A binder for this site must cover small and greasy side chains spread across strands and a helix, while meeting the exposed backbone and mixed charges around them. Burying nonpolar surface generally pays, but burying a polar group without a partner costs. The target is a replication factor A C-terminal domain-containing protein from Dioscorea zingiberensis, and the binder is a helical miniprotein of 67 residues. Every structure and outcome here is computed, and none is measured.

Target sequence: MAALKQPWTTLCTIMAADTSNLTYRVCSLCDRTLPDSPSDSPCPSCIHRTSSPGSHRRFRLLLSIATTDRALIVVCFDRAARVLFGCSADEFLQLDPSSALKVGQMMVGEICRITLKPPTNGNAQHLRVVSIEPLRSEFLPVITRLRTISETGTS

Starting binder: RFSKREELLEIRQIALNVFKFIMSSSSKEFYKFGSKFGFKDSNFKKFIEYLLRVVIRKFEEYLEKQE

In silico complex, binder last:
């Protein structure tokens, strides 16, 4: 009997975060993914509109995690990533667009309850994070940590 | 569902799995891992030290507060 594509929940820790492609651009009118470069390229689906389409950014965060018996690479899209960041992708980029590597290091060692699901697209490579819940009482979302560093000049 | 004891045992097992992954992987595998996630090149030892130090500290803090 083949298993259905059902979400499952497990405990994990974050070993690393891939910050190289942390955000991506979407059309604000139709929500299609747009090329990152050129950053002002119009949405192909909206090119017939009379005004230039706006765009905004969403999170796409890759994590290497360890569970009780394995290491996995998983992808957090915008909703799950917002739990860790405490903000939208646009808000994060307004603070310091060069902070993505430092931010990934902030997540290392967090103990989380994570719910995972196989990708719905057969071409996708990574399990999708349905939800993630940091368990340590000392956990602070990334935006909160960055605001504290900015105010005090310490990490 | 999970008893507190079972959850704490799982968390200890996760810490052991992090250690097992690092110790059983060749330095080349950890170099590739670090490079993929933003750690570069000749700083492989620093990457391992950071990972172990942070995981140990956060896990010890968590386990201490649960007991």
């Amino acid at each position: 009997m083949a298993a259905l594509k059902q979400p499952w929940t497990t405990l994990c820790t974050i070993m690393a975060a891939d910050t190289s492609n942390l955000t991506y651009r979407v059309c604000s009118l139709c929500d299609r993914t747009l090329p990152d470069s050129p950053s002002d390229s119009p949405c192909p689906s909206c090119i017939h509109r009379t005004s230039s389409p706006g765009s905004h950014r969403r999170f796409r965060l890759l994590l290497s995690i360890a569970t009780t018996d394995r290491a996995l690479i998983v992808v957090c899209f915008d909703r799950a990533a917002r739990v860790l960041f405490g903000c939208s992708a646009d808000e994060f980029l307004q603070l310091d667009p060069s902070s993505a590597l430092k931010v990934g290091q902030m997540m290392v060692g967090e103990i989380c309850r994570i719910t995972l699901k196989p990708p719905t697209n057969g071409n996708a490579q990574h399990l999708r994070v349905v939800s993630i819940e940091p368990l340590r009482s000392e956990f602070l979302p990334v935006i909160t940590r960055l605001r504290t560093i900015s105010e005090t000049g310490t990490s | 569902r999970f008893s507190k004891r079972e959850e704490l045992l799982e968390i200890r097992q996760i810490a052991l799995n992090v250690f097992k992954f690092i110790m059983s992987s060749s330095s080349k595998e950890f170099y590739k891992f670090g490079s993929k996630f933003g750690f570069k090149d000749s700083n492989f030892k620093k990457f391992i030290e950071y990972l172990l130090r942070v995981v140990i500290r956060k896990f010890e803090e968590y386990l201490e507060k649960q007991e």

Each variant is built on and compared with the reference, the best design so far. All swaps are in the binder.

What is the expected effect of E10Q, N17T and F59Y? In helix 1, E10 rests on target L11 and T68, and N17 hydrogen-bonds to the backbone of target T67 and R70. In helix 3, F59 covers target T13 and I111.

Result: Binding is expected to diminish sharply. Q10 keeps its neighbours and T17 bonds to the same loop, but Y59 only grazes I111, and binder Y50 loses its contacts. The added hydroxyl may suit that spot poorly, though no swap is isolated.

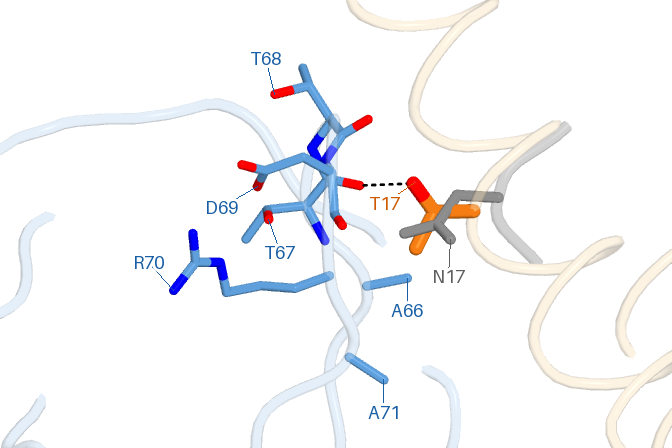
N17T beside target T67 to R70, with the old side chain gray, the new one orange and target residues blue. Only one of the repeated predictions is pictured each time, with dashes for its possible hydrogen bonds; the text goes by what most predictions agree on, which may be fewer bonds.

Is predicted binding better after V18L? This helix 1 valine leans on target M15.

Result: No, it is worse. L18 still meets M15, and binder V55 now reaches target G109. The contacts offer no clear explanation, though leucine may be too bulky here.

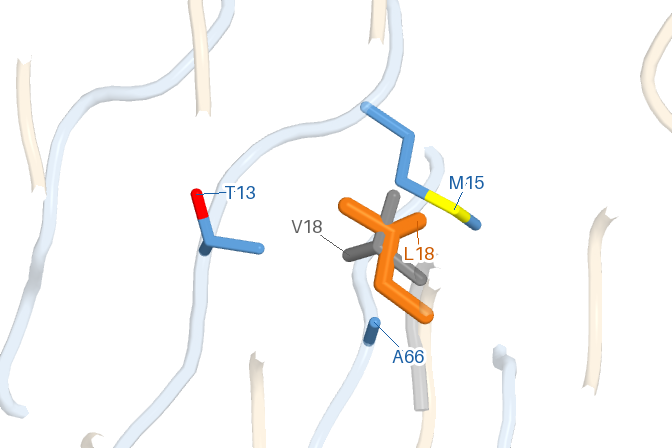
V18L with target T13, M15 and A66.

Would dropping the variant with Y50E, K58R and K65F mean missing a better predicted binder? All lie in helix 3. Y50 hydrogen-bonds to the backbone of target Q105, K58 bonds to the backbone of target M106 and V108 and pairs with target E110, and K65 pairs with target E138.

Result: No, predicted binding falls steeply, and no reliable pose emerges. Losing both an aromatic ring and a salt bridge could be responsible.

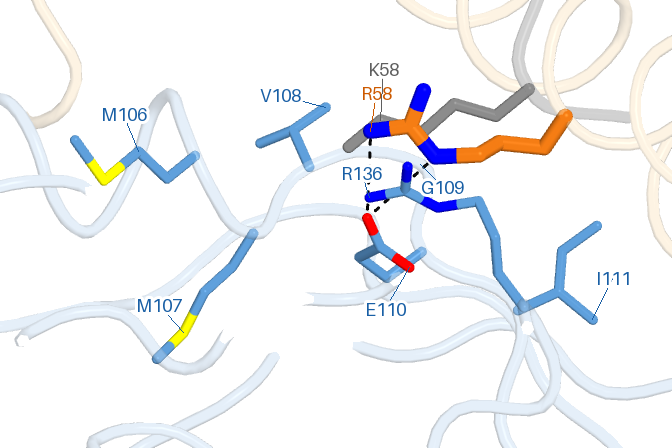
K58R with target M106 to I111 and R136.

What should V55L, K58R and E61D do to binding? V55 just brushes target G109, K58 holds the target's backbone and E110, and E61 forms a salt bridge with target R136.

Result: They are expected to weaken it greatly. L55 gains packing on target T13 and G109, but the shorter D61 loses its bridge. R58 keeps E110 yet lies near target R145 as well as R136, so the charge balance may be poorer.

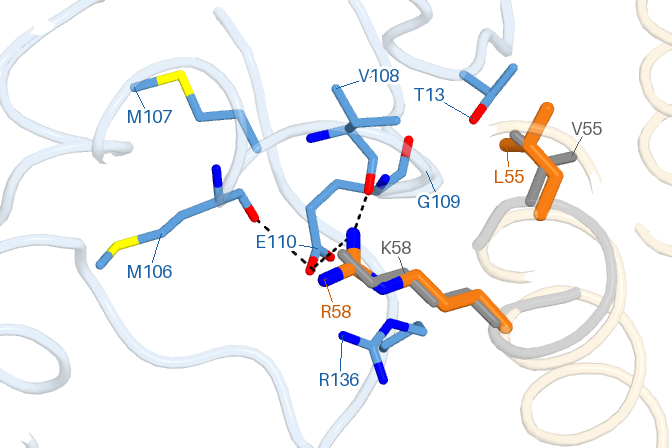
K58R and V55L with target T13, G109, E110 and R136.

Does predicted binding improve with Q13Y, K36N and F39N? Q13 in helix 1 contacts target T68. K36 in helix 2 skims target D18 and I73, and the loop residue F39 skims target Q105.

Result: No, it is far worse. Y13 stays on T68, N36 moves toward target L101, G104 and Q105, and N39 makes no lasting contact. Binder F37 leaves target A16 to D18, suggesting that helix 2 shifts.

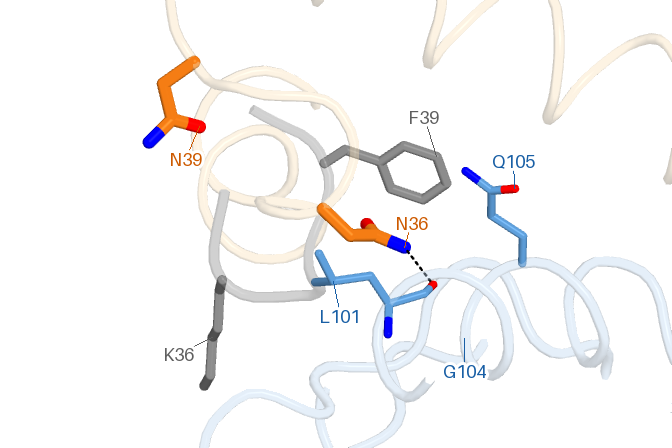
K36N and F39N near target L101, G104 and Q105, with the old binder laid onto the new pose.

Would skipping E10D, Q13N and Y62F forfeit a predicted gain? E10 touches target L11 and T68, Q13 touches T68, and Y62 in helix 3 lies against target I111, L135 and R136.

Result: No, modelled binding declines heavily. D10 no longer reaches L11, while N13 and F62 keep their partners. Shorter side chains or the missing hydroxyl may matter, but such small contact changes hardly explain the drop.

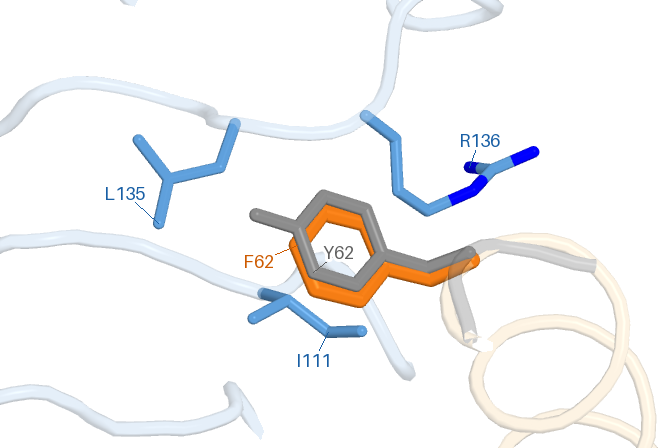
Y62F with target I111, L135 and R136.

What effect is expected from Y50L alone? The tyrosine lies on target Q105 and V108 and hydrogen-bonds to the Q105 backbone.

Result: A large loss of binding is expected. L50 has no stable contact with the target. Leucine is shorter and lacks a hydroxyl, so reach and hydrogen bonding probably both count.

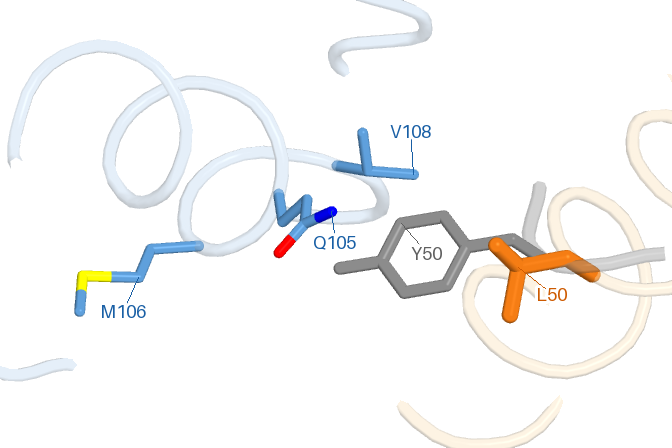
Y50L with target Q105, M106 and V108.

Is modelled binding stronger after E10Y, I14M and Y50S? E10 meets target L11 and T68, and Y50 holds target Q105. I14 in helix 1 nestles between target L11 to T13 and A66 to T68.

Result: No, it is much weaker, and the binder's placement becomes uncertain. Removing Y50 may be enough, given the leucine result, so the other swaps cannot be judged separately.

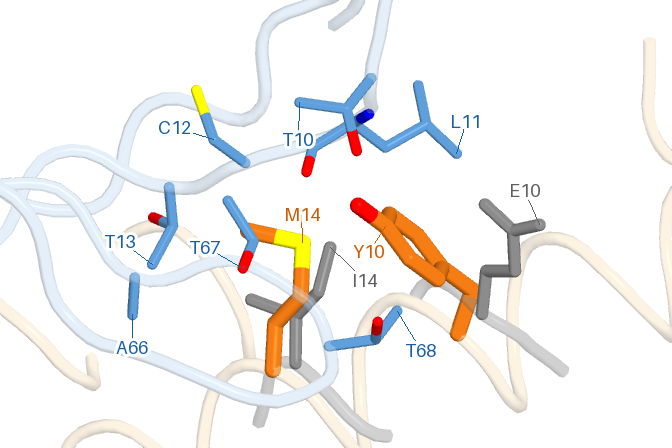
I14M and E10Y near target L11 to T13 and A66 to T68, with the variant laid onto the earlier design's pose.

Would leaving out N17I mean overlooking a better predicted binder? The asparagine bonds to the backbone of target T67 and R70 and touches target T68 and D69.

Result: No, predicted binding drops steeply, with no dependable pose. Isoleucine's side chain cannot form hydrogen bonds, so it probably leaves this loop's backbone without a partner.

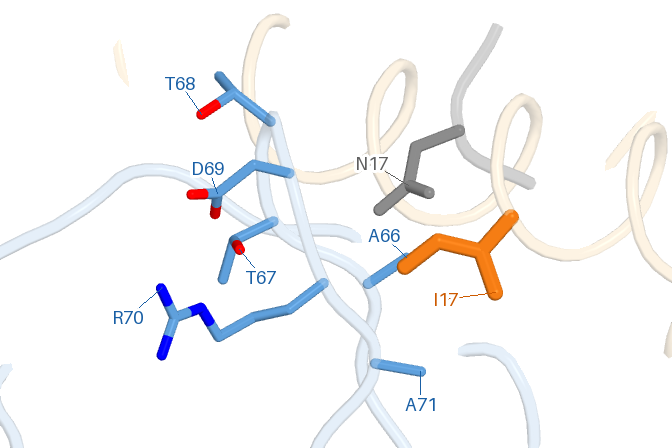
N17I at target A66 to A71, with the variant laid onto the earlier design's pose.

How are V54L, K58W and Y62F expected to affect binding? Along helix 3, V54 sits on target V108, K58 pairs with target E110, and Y62 covers target I111, L135 and R136.

Result: They are expected to diminish it severely, and no trustworthy complex forms. Tryptophan removes the charge and adds bulk, a plausible cause, though the other swaps may contribute.

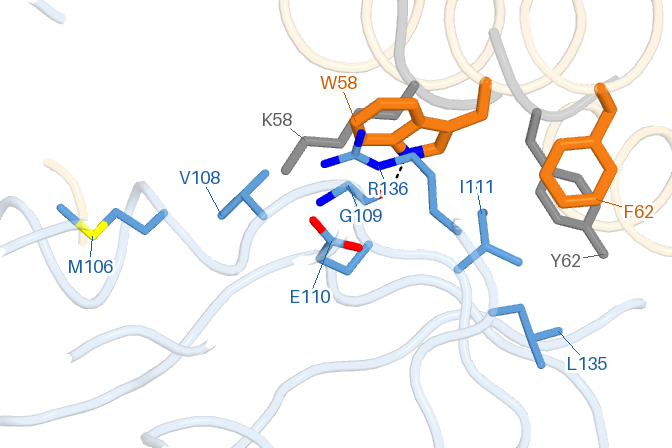
K58W and Y62F with target V108, E110, I111, L135 and R136.

Is predicted binding better after F33L, K36F and Y62L? In helix 2, F33 touches target S64 and K36 grazes target D18 and I73. Y62 rests on target I111, L135 and R136.

Result: No, it is far worse, and the pose is unresolved. Replacing two rings with leucines may leave too little surface covered, but the blame cannot be divided.

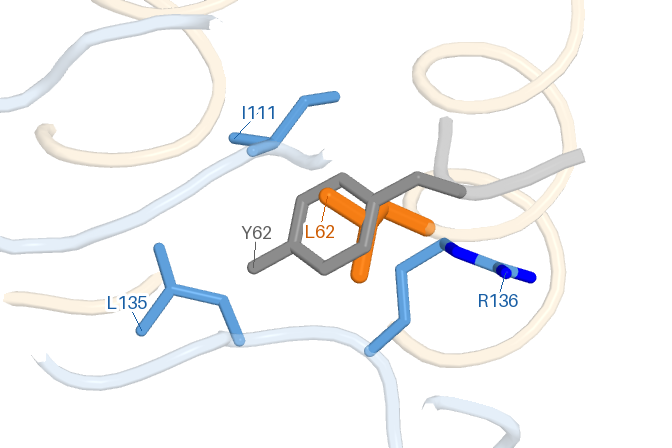
Y62L with target I111, L135 and R136.

Would setting K58S aside sacrifice a predicted improvement? The lysine runs along target G109, E110 and R136, bridging to E110 and bonding to the backbone of target M106 and V108.

Result: No, computed binding declines sharply, with no convincing placement. Serine is polar but short and neutral, so it presumably can neither reach that backbone nor balance E110.

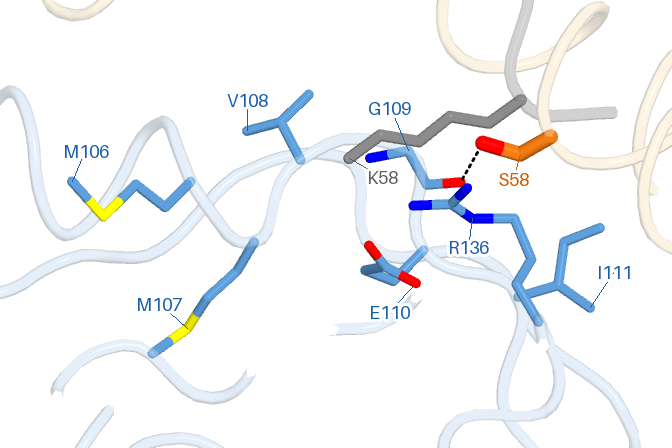
K58S with target M106 to I111 and R136.

What is the expected effect of E10Q, N17T and K36E? E10 rests on target L11 and T68, N17 bonds to the backbone of target T67 and R70, and K36 lightly touches target D18 and I73.

Result: Binding is expected to improve, and all three swaps enter the reference. Q10 keeps its contacts, while T17 bonds to the backbone of T67 and T68 and packs against target A66 and R70. E36 remains peripheral, and binder F47 gains target A16 and V108. The first variant shares Q10 and T17, so the contrast points to F59Y hurting, K36E helping, or both.

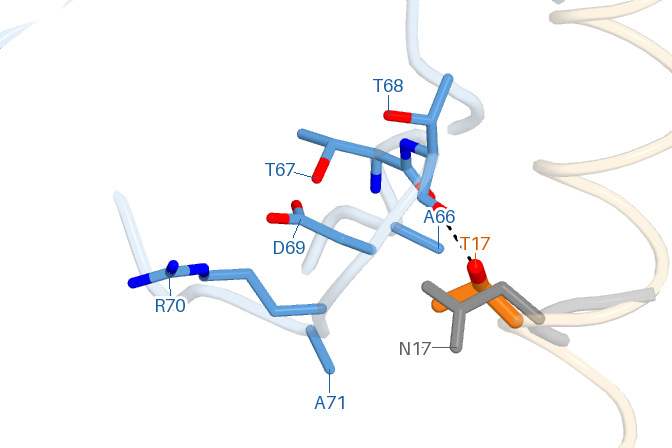
N17T with target A66 to A71.

Does predicted binding rise with E7K, I14V and F21L? In helix 1, E7 pairs with target R113, I14 sits between target L11 to T13 and A66 to T68, and F21 covers target M15 and A71.

Result: No, it is far worse, and no pose is credible. K7 could repel R113 and the smaller side chains could leave gaps, but these effects are not separated.

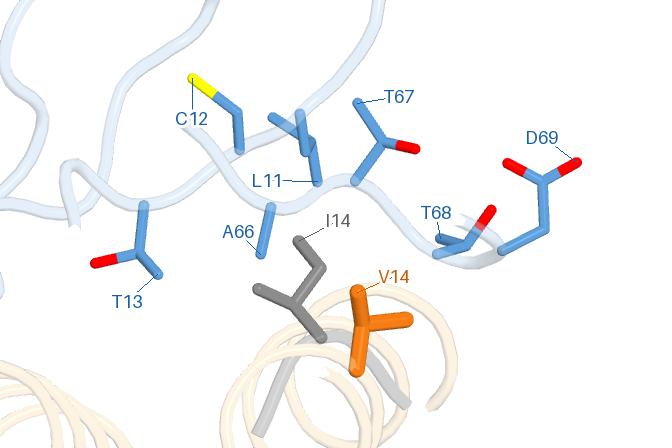
I14V near target L11 to T13 and A66 to D69, with the variant laid onto the earlier design's pose.

Would omitting F33V mean missing a better predicted binder? In this reference, the helix 2 ring lies across target M15, A16 and S64.

Result: No, predicted binding declines. V33 only brushes S64, and binder F47 loses target V108. Valine seems too small to cover this strand surface.

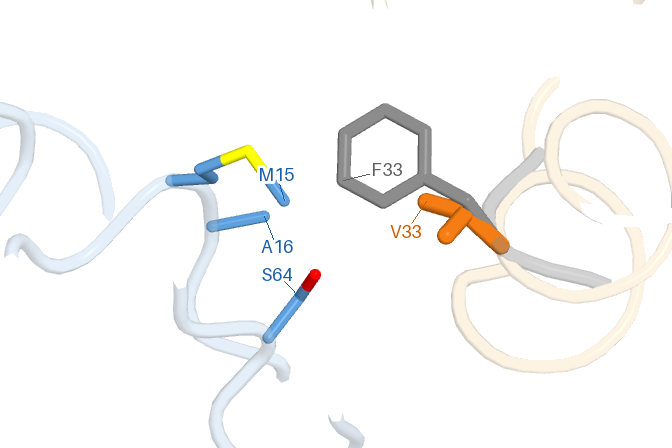
F33V with target M15, A16 and S64.

What should K58L do to binding? The lysine now bonds to the backbone of target V108, still pairs with target E110, and lies along target G109 and R136.

Result: It is expected to reduce binding greatly, leaving the pose undetermined. Leucine offers a greasy chain but no charged tip. Together with the serine result, this suggests that the position needs both length and charge.

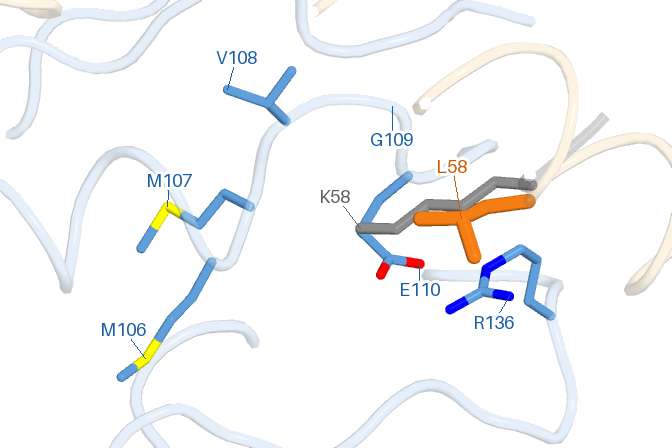
K58L near target V108, E110 and R136, with the variant laid onto the earlier design's pose.

Is predicted binding better after F37M? This helix 2 ring contacts target A16 to D18, L63, S64 and I73.

Result: Yes, it is better, and M37 joins the reference. It keeps A16, reaches target G104, Q105 and V108, and makes a backbone hydrogen bond with Q105. Binder F33 gains target A17 and D18, and binder F30 meets S64. The flexible methionine probably lets helix 2 settle differently, with neighbouring rings covering the vacated surface.

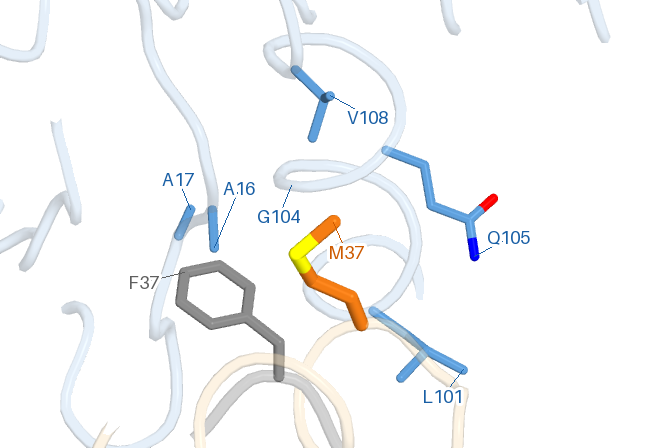
F37M with target A16, G104, Q105 and V108, with the old binder laid onto the new pose.

The best design overall carries E10Q, N17T, K36E and F37M. It is predicted to bind far better than the starting design, and its interface is modelled with confidence.

Final binder: RFSKREELLQIRQIALTVFKFIMSSSSKEFYKFGSEMGFKDSNFKKFIEYLLRVVIRKFEEYLEKQE

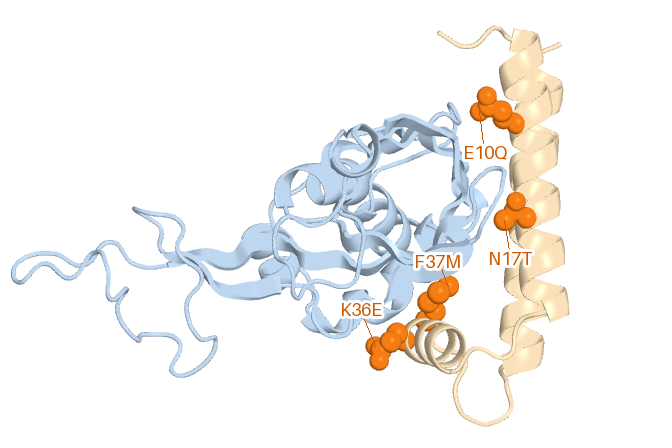
The whole final complex, with the target pale blue, the binder pale orange and the side chains that differ from the start as orange spheres.

For this target, the predictions favor fitted nonpolar packing with polar groups placed against exposed backbone. On helix 1, they favor valine over leucine at 18, against target M15, and a small hydrogen-bonding side chain at 17, such as threonine, facing target T67 and T68. Binder I14 and F21 supply further packing, though neither is tested alone. On helix 2, they favor a large ring at 33 over the target strands and methionine at 37 toward target Q105 and V108.

On helix 3, they favor tyrosine at 50 for the target Q105 backbone and lysine at 58 for target V108 and E110. With less direct evidence, they support keeping binder F59 and Y62 on target I111, and binder E61 and K65 opposite target R136 and E138. They argue against purely greasy side chains at 17, 50 and 58, against shrinking 33 or 58, and against assuming that a conservative swap is harmless.